Interviewer: The target is a DUF2200 domain-containing protein from Candidatus Cryptobacteroides sp., or possibly one domain of it.

Target sequence: MAVNIFEMAFAKVYPCLIAKAERKGRTRDEVLLVTSWMTGYSPEQLEEMLLSDATYGQFLSGAPAMNPARLDVRGKVCGVQVETIEDPMMRDLRTLDKLVDELAKGWTIEKITGKRI

Starting nanobody, numbered sequentially along the chain: EVQLVESGGGLVEAGGSLRLSCVASGLTSSIYGMAWFRQVPGQEREFVSHINSEDGTTYYADSVKGRFTISRDNAKNAMYLQMNELKPDDTAVYYCAALKSDSAFPFDPNEYSFWGQGTQVTVSS

A model of the two together, with the target as the first chain:
């Protein structure tokens, strides 16, 4: 049975993103904040989704206001060059992974959500 | 540049136990996590368990939770899977895998850069 991340529960997948940041001393709230910046979900909406049956695919496709600035996110996460990904849903999956990776590497929220050069 | 070697597979009666080992060699300082996957012929690899190398956080597939325990011995660069209360449905080739980068998706086999050869576990009724 193939693993399809988009069909997995948001409540199962998203805590792994939080843990990635927390291993480096960042906080759950910082992960929620960069997620909110990217997707337009409020932290409260994200917390409600963690208590629901929503899939990770529904989380991404149902975002109320995807930030166009997210398309300026570049670089590698887990060996994947984010800006080269052709499928928009997979690119959004890896974009959020990259934002969390940047938190883990010590970037400030201002740098993560600011204009990229 | 990382080599993984599994051992400990075999034939066991239902309800029995086995302990799998995976020893890593080479550039082992580049490993961020290790996992067990299993595969039945004609099916895709199934996530079994993962252990993070930095903080020791563990994850288990629902089908094995409570019966299997993953652990590590950093001094030996080894990872173990203690399998208790084995069922015929646990019959598979078990693979050791290792992450080159910290991953938010430890249950996805495509995240893993290094793989062992596999060890057969057969559970008879």
């Amino acid at each position: 049975m193939a693993v399809n991340i988009f069909e997995m529960a948001f409540a199962k997948v998203y805590p792994c993103l939080i843990a990635k940041a927390e291993r480096k001393g960042r906080t759950r709230d910082e992960v929620l904040l960069v997620t909110s910046w990217m997707t337009g979900y409020s932290p409260e909406q994200l917390e409600e989704m963690l208590l629901s049956d929503a899939t990770y695919g529904q989380f991404l496709s149902g975002a109320p206001a995807m930030n166009p600035a997210r398309l300026d996110v570049r670089g590698k996460v887990c060996g994947v060059q984010v800006e080269t990904i052709e499928d928009p849903m997979m690119r959004d999956l890896r974009t959020l992974d990259k934002l969390v990776d940047e938190l883990a590497k010590g970037w400030t929220i201002e740098k993560i959500t600011g204009k990229r050069i | 540049e990382v080599q993984l070697v599994e051992s400990g597979g075999g034939l066991v009666e239902a309800g029995g136990s086995l302990r799998l080992s995976c020893v890593a060699s080479g550039l082992t300082s580049s490993i961020y996590g290790m996992a067990w996957f299993r595969q039945v012929p004609g099916q895709e690899r199934e996530f079994v368990s993962h252990i993070n190398s930095e903080d020791g956080t563990t994850y288990y597939a629902d089908s094995v939770k409570g019966r299997f325990t993953i652990s590590r011995d950093n001094a030996k660069n080894a990872m173990y899977l203690q399998m208790n209360e084995l069922k015929p449905d646990d019959t598979a080739v078990y693979y050791c895998a290792a992450l080159k980068s910290d991953s938010a998706f430890p249950f996805d086999p495509n995240e893993y850069s290094f793989w062992g050869q596999g060890t057969q576990v057969t559970v008879s009724s």

Designer: Every structure and outcome here comes from a prediction, not from an experiment.

Interviewer: Take Lys100Gly+Ser101Lys in the binder's CDR3. Lys100 has no stable target contact, and Ser101 grazes target Cys78. What is the impact on binding strength?

Designer: Predicted binding strength decreases. Lys101 rests against Cys78, and binder Glu54 gains a salt bridge to target Arg23, but binder Lys65 comes near target Lys12. That repulsion may contribute, though neither mutation can be singled out.

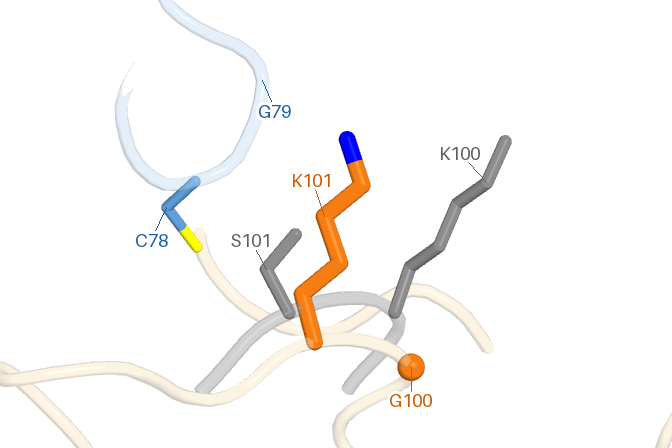
Ser101Lys and Lys100Gly near target Cys78 and Gly79, with old side chains in gray, new ones in orange and target residues in blue. Throughout, dashed lines are the polar contacts of just the one model drawn; the discussion ignores those that don't recur across predictions.

Interviewer: In CDR3, Asp102 forms a salt bridge with target Arg23, and Asp108 touches target Ile5. Does Asp102Leu+Asp108Leu favor binding or disfavor it?

Designer: The prediction disfavors it. Leu102 lies against target Lys20 and Lys24, while Leu108 meets target Val3 and Ile5. The salt bridge disappears and binder Glu111 approaches the like-charged target Asp97, which may outweigh the added nonpolar contact.

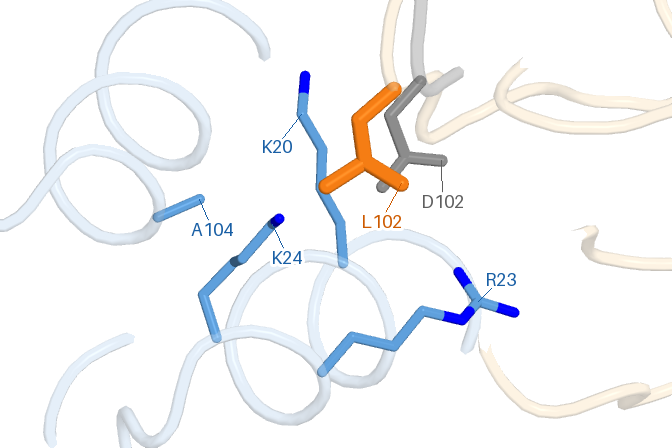
Asp102Leu with target Lys20, Arg23 and Lys24.

Interviewer: Should Asp102Ile, which replaces that same partner of target Arg23, be avoided?

Designer: Yes, predicted binding drops. Ile102 touches target Lys20 but cannot pair with Arg23, and binder Phe105 loses contact with target Arg94. This positively charged patch probably prefers an acid to a hydrocarbon.

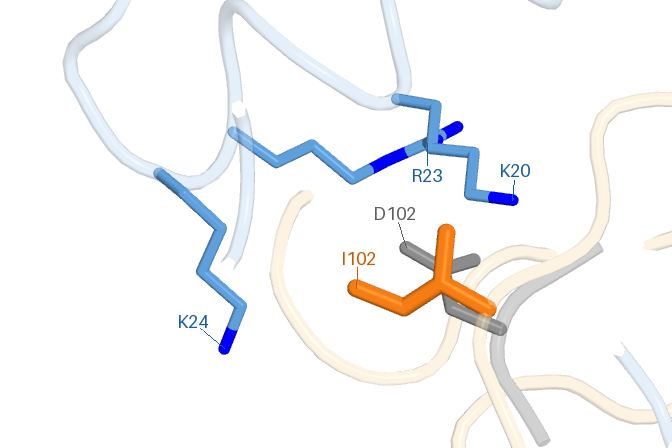
Asp102Ile with target Lys20, Arg23 and Lys24.

Interviewer: How does Asp102Tyr, an aromatic ring in place of the salt bridge to target Arg23, affect binding strength?

Designer: Predicted strength falls sharply, and the binder cannot be placed reliably on the target. Losing the charge while adding bulk is a plausible cause.

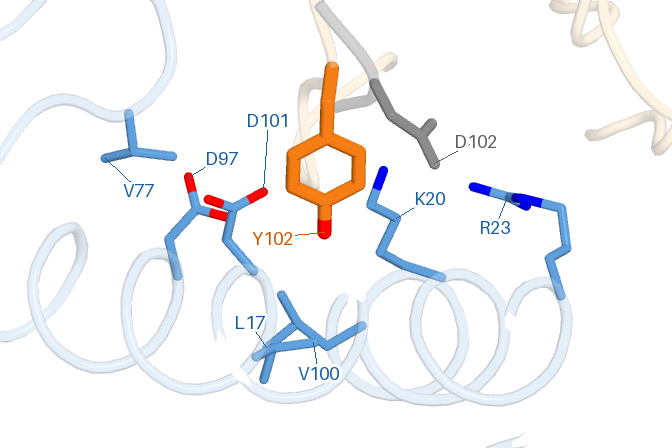
Asp102Tyr with target residues including Leu17, Lys20, Arg23 and Asp97.

Interviewer: Binder Lys100 makes no lasting contact with the target. Does Lys100Gly alone favor binding?

Designer: It disfavors predicted binding. Gly100 only brushes target Arg23. Binder Tyr32 and the Ser101 backbone now engage that arginine, while Asn52 and Asp55 lose their packing against it and Glu54 loses its salt bridge to target Lys24. A flexible glycine may let the loops rearrange. The starting sequence remains the working design.

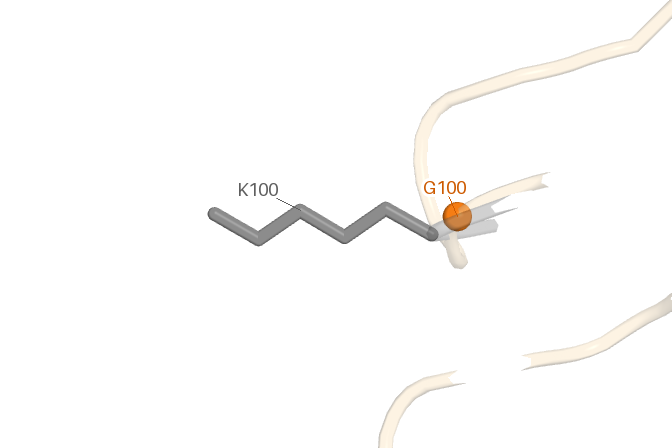
Lys100Gly, with the old binder laid onto the new pose and no target residue near enough to draw.

Interviewer: Asp55 in CDR2 forms a salt bridge with target Arg23. Phe105 in CDR3 sits among target Ile5, Val13, Leu93, Arg94 and Asp97. Should Asp55Gly+Phe105Leu be avoided?

Designer: Yes, predicted binding drops steeply, and no trustworthy arrangement of the complex emerges. The variant removes a charge pair and shrinks a well-surrounded side chain, so either change could be responsible.

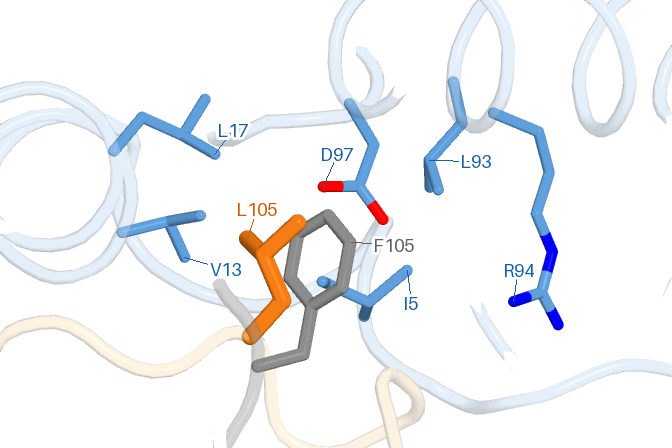
Phe105Leu with target Ile5, Val13, Leu17, Leu93, Arg94 and Asp97.

Interviewer: Binder Asp108 lies against target Ile5. What does Asp108Leu do to binding strength by itself?

Designer: Predicted strength increases, and this becomes the working design. Leu108 reaches target Val3 as well as Ile5, and those nonpolar side chains probably suit leucine better than a carboxylate. This also points to Asp102Leu as the liability in the earlier pair.

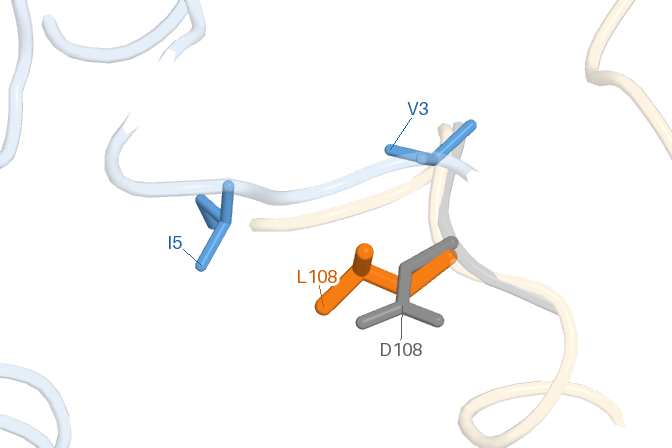
Asp108Leu with target Val3 and Ile5.

Interviewer: Thr57 in CDR2 just grazes target Arg23. Does Thr57Arg favor binding or disfavor it?

Designer: The prediction strongly favors it. Arg57 lies along target Ala19 and forms a salt bridge with target Glu22. Its length apparently brings a positive charge to an acid that threonine cannot reach. The working design now carries Thr57Arg+Asp108Leu.

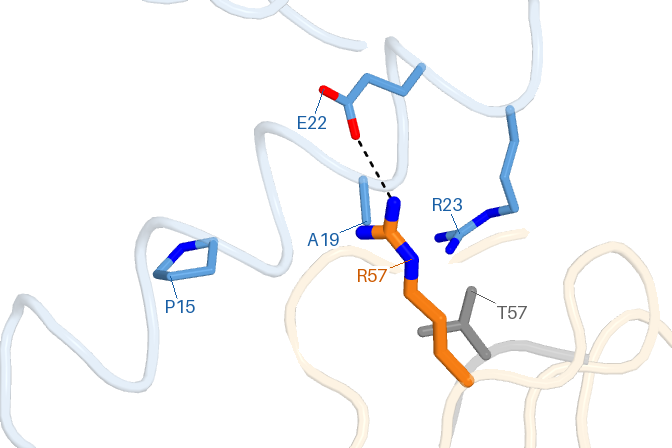
Thr57Arg with target Pro15, Ala19, Glu22 and Arg23.

Interviewer: Ser103 in CDR3 lightly touches target Lys20, Arg23 and Cys78. Should Ser103Glu be avoided?

Designer: Yes, predicted binding drops. Glu103 hydrogen-bonds to the backbone of Cys78, but binder Ala104 loses target Leu17. Binder Phe105 picks up Leu17 while leaving target Leu93 and Arg94. The longer side chain seems to win its bond by displacing its neighbors.

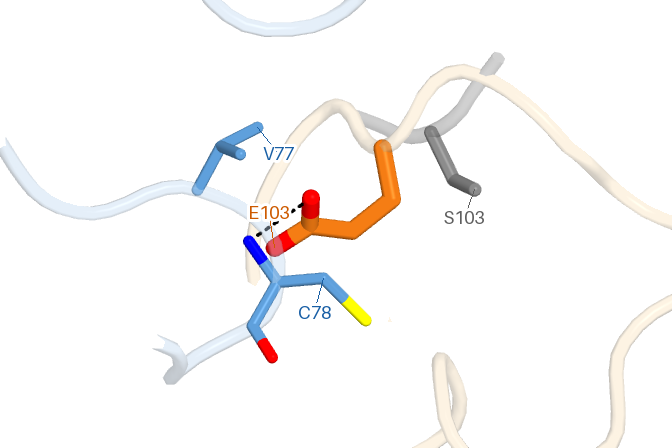
Ser103Glu with target Val77 and Cys78.

Interviewer: Pro106 in CDR3 rests on target Cys16. What is the impact of Pro106Arg?

Designer: Predicted binding strength decreases greatly. Arg106 puts a positive charge near target Arg23. Binder Asn52 and Glu54 both lose that arginine, and Glu54 also loses its salt bridge to target Lys24. Repulsion is a likely cause, perhaps along with the loss of proline's rigidity.

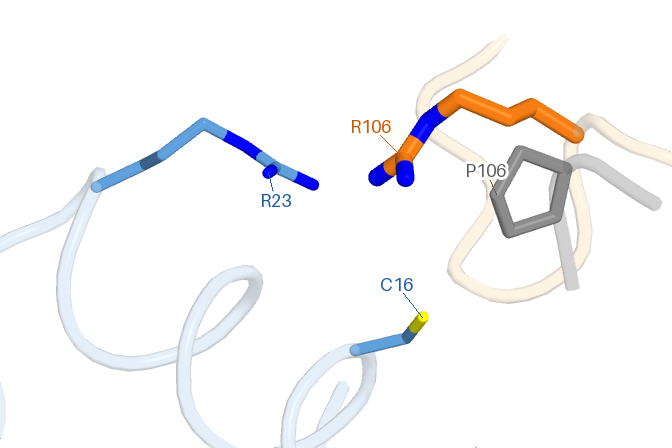
Pro106Arg with target Cys16 and Arg23.

Interviewer: In CDR2, Asn52 touches target Arg23, and Tyr59 touches target Cys16. Does Asn52His+Tyr59Phe favor binding?

Designer: It disfavors predicted binding. His52 adds a hydrogen bond to Arg23, and Phe59 keeps Cys16 while reaching target Lys12. These look like gains, so the contacts don't explain the result.

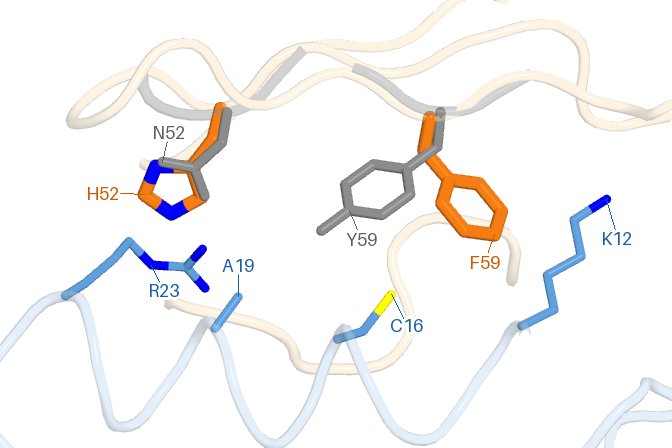
Tyr59Phe and Asn52His with target Lys12, Cys16, Ala19 and Arg23.

Interviewer: Binder Phe105 fills the pocket lined by target Ile5, Val13, Leu93, Arg94 and Asp97. Should Phe105Trp be avoided?

Designer: Yes, predicted binding drops a long way. Trp105 reaches target Tyr56 and hydrogen-bonds to Asp97, but loses Arg94. The contacts alone hardly explain so large a fall; the pocket may simply match the size and shape of phenylalanine.

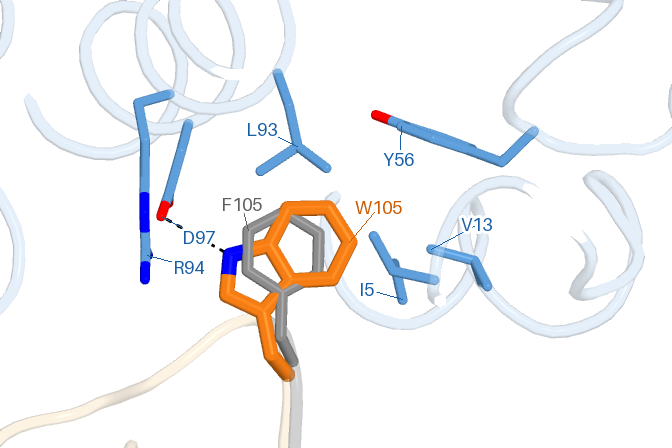
Phe105Trp with target Ile5, Val13, Tyr56, Leu93, Arg94 and Asp97.

Interviewer: Binder Asn52 sits against target Arg23. How does Asn52Ala change binding strength?

Designer: Predicted strength decreases sharply. Ala52 scarcely reaches the arginine. Asparagine probably offers a particular fit of size and polarity, since the variant containing the larger histidine also does worse.

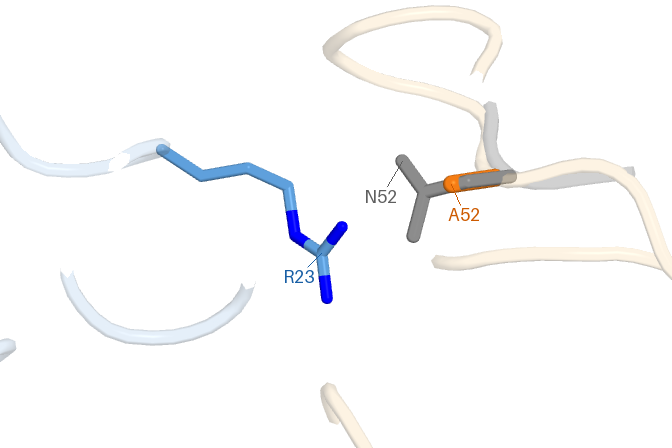
Asn52Ala with target Arg23.

Interviewer: Binder Asp102 pairs with target Arg23, and Phe105 occupies the pocket around target Val13 and Leu93. Does Asp102Asn+Phe105Leu favor binding or disfavor it?

Designer: The prediction heavily disfavors it. Asn102 hydrogen-bonds to Arg23 and makes a backbone hydrogen bond with target Lys20, but the salt bridge is gone. Leu105 only skims the pocket walls. Both losses could matter, and this variant cannot separate them.

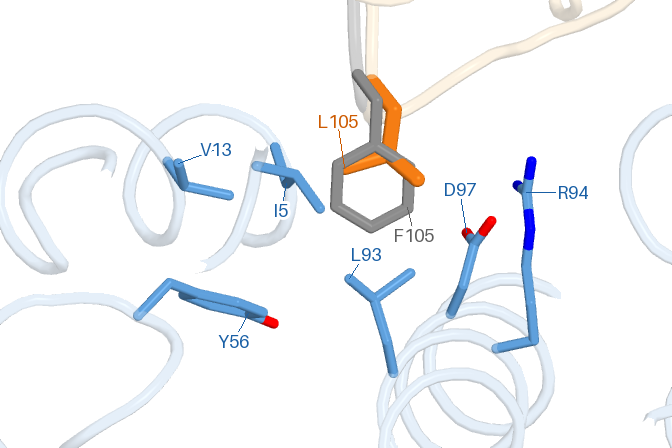
Phe105Leu with target Ile5, Val13, Tyr56, Leu93, Arg94 and Asp97.

Interviewer: Binder Glu54 touches target Arg23 and forms a salt bridge with target Lys24, while Ser101 brushes target Cys78. Should Glu54Thr+Ser101His be avoided?

Designer: No, it boosts predicted binding, and both mutations join the working design. Thr54 keeps the Arg23 contact without the salt bridge, His101 settles against Cys78, and binder Asp102 gains a backbone hydrogen bond with target Lys20. Neither mutation can take the credit alone. Lys101 also reaches Cys78 in a variant that does worse, so that contact is no guarantee.

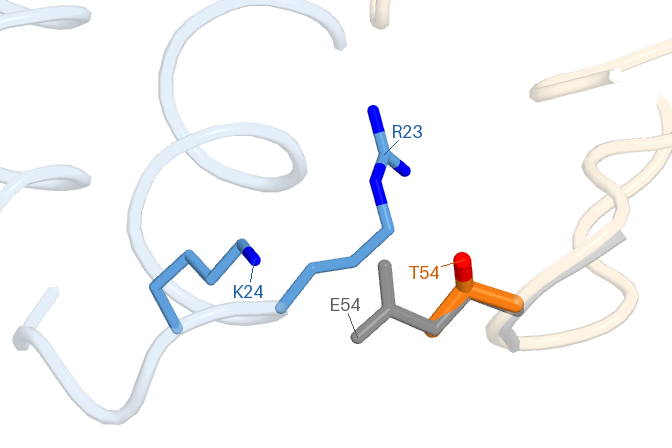
Glu54Thr with target Arg23 and Lys24.

Interviewer: Binder Tyr59 leans on target Cys16, and Phe105 still holds the pocket around target Val13 and Leu93. What is the impact of Tyr59Asp+Phe105Leu?

Designer: Predicted binding strength decreases. Asp59 hardly touches Cys16, and Leu105 retains only target Asp97. Binder Arg57 also loses its salt bridge to target Glu22, and Leu108 leaves target Val3. Giving up both aromatic rings probably loosens the fit, though their shares are unknown.

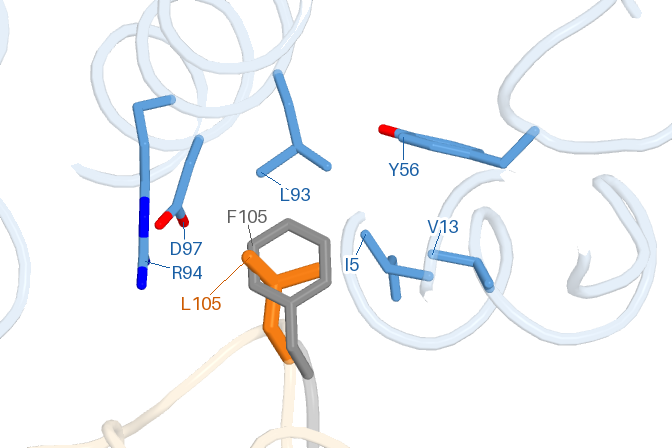
Phe105Leu with target Ile5, Val13, Tyr56, Leu93, Arg94 and Asp97.

Interviewer: Binder Asp102 now has both its salt bridge to target Arg23 and a backbone hydrogen bond with target Lys20. Does Asp102Thr favor binding?

Designer: It strongly disfavors predicted binding, leaving the binder's placement uncertain. Threonine is small and polar but uncharged. Every replacement here removes the negative charge and appears in a poorer variant, which suggests that the charge matters.

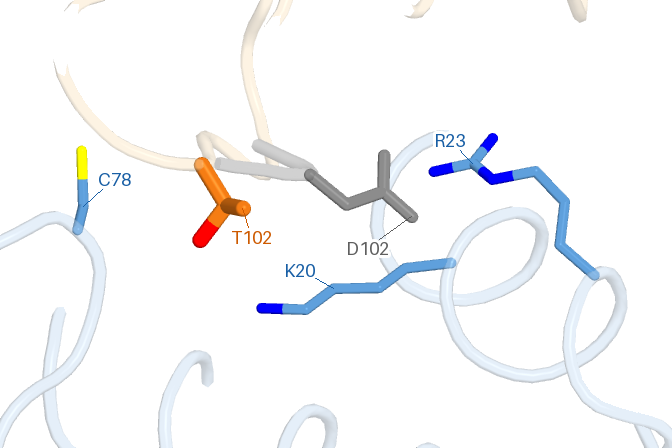
Asp102Thr with target Lys20, Arg23 and Cys78.

Interviewer: In CDR3, Leu108 covers target Val3 and Ile5, and Glu111 forms a salt bridge with target Arg94. Should Leu108Tyr+Glu111Gln be avoided?

Designer: Yes, predicted binding drops severely. Tyr108 finds no stable contact, and Gln111 only grazes target Cys78 and Arg94. Binder Phe107 loses target Val13, and Asp102 loses its bond with target Lys20. An ill-fitting ring, the missing charge or both may unseat the loop.

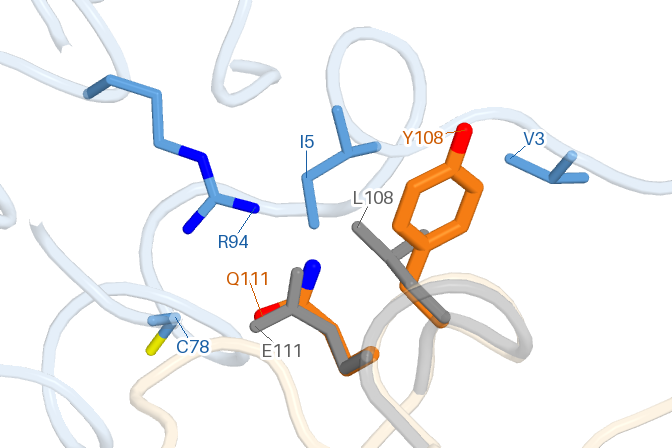
Leu108Tyr and Glu111Gln with target Val3, Ile5, Cys78 and Arg94.

Interviewer: Which design comes out best overall?

Designer: The one carrying Glu54Thr+Thr57Arg+Ser101His+Asp108Leu. It is predicted to bind far better than the starting nanobody, and its interface is modelled with confidence.

Final sequence: EVQLVESGGGLVEAGGSLRLSCVASGLTSSIYGMAWFRQVPGQEREFVSHINSTDGRTYYADSVKGRFTISRDNAKNAMYLQMNELKPDDTAVYYCAALKHDSAFPFLPNEYSFWGQGTQVTVSS

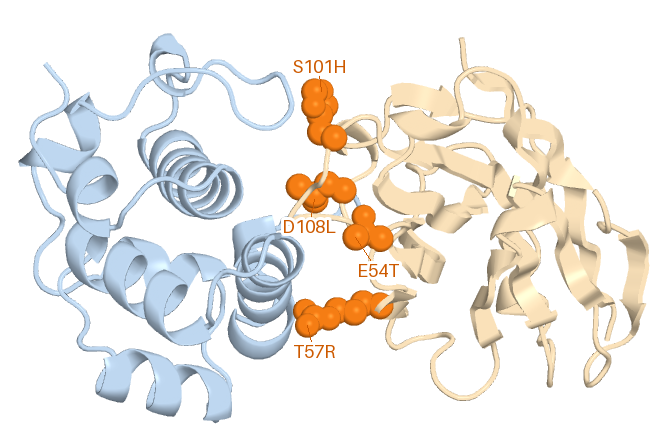
The whole final complex, with the target in pale blue, the binder in pale orange and side chains that differ from the start as orange spheres.

Interviewer: What does this target want from a binder?

Designer: The predictions favor nonpolar side chains of the right size from CDR3. That means phenylalanine at binder position 105, in the pocket around target Val13 and Leu93, and leucine at 108, against target Val3 and Ile5. Binder Pro106 and Tyr59 cover target Cys16, and Phe107 lies against target Met8 and Val13.

They also favor matched charges. Target Arg23 is best met by binder Asp102, with Asn52 and Asp55 alongside, while an arginine at binder position 57 reaches target Glu22. Binder Glu111 pairs with target Arg94, and framework Asp62 with target Lys12, although neither is tested alone. Thr54 and His101 are supported only as a pair.

The predictions argue against neutralizing binder position 102, resizing 105, trimming 52, or placing glycine at 100, glutamate at 103 or arginine at 106. They also give little reason to chase an extra hydrogen bond when it disturbs the packing around it.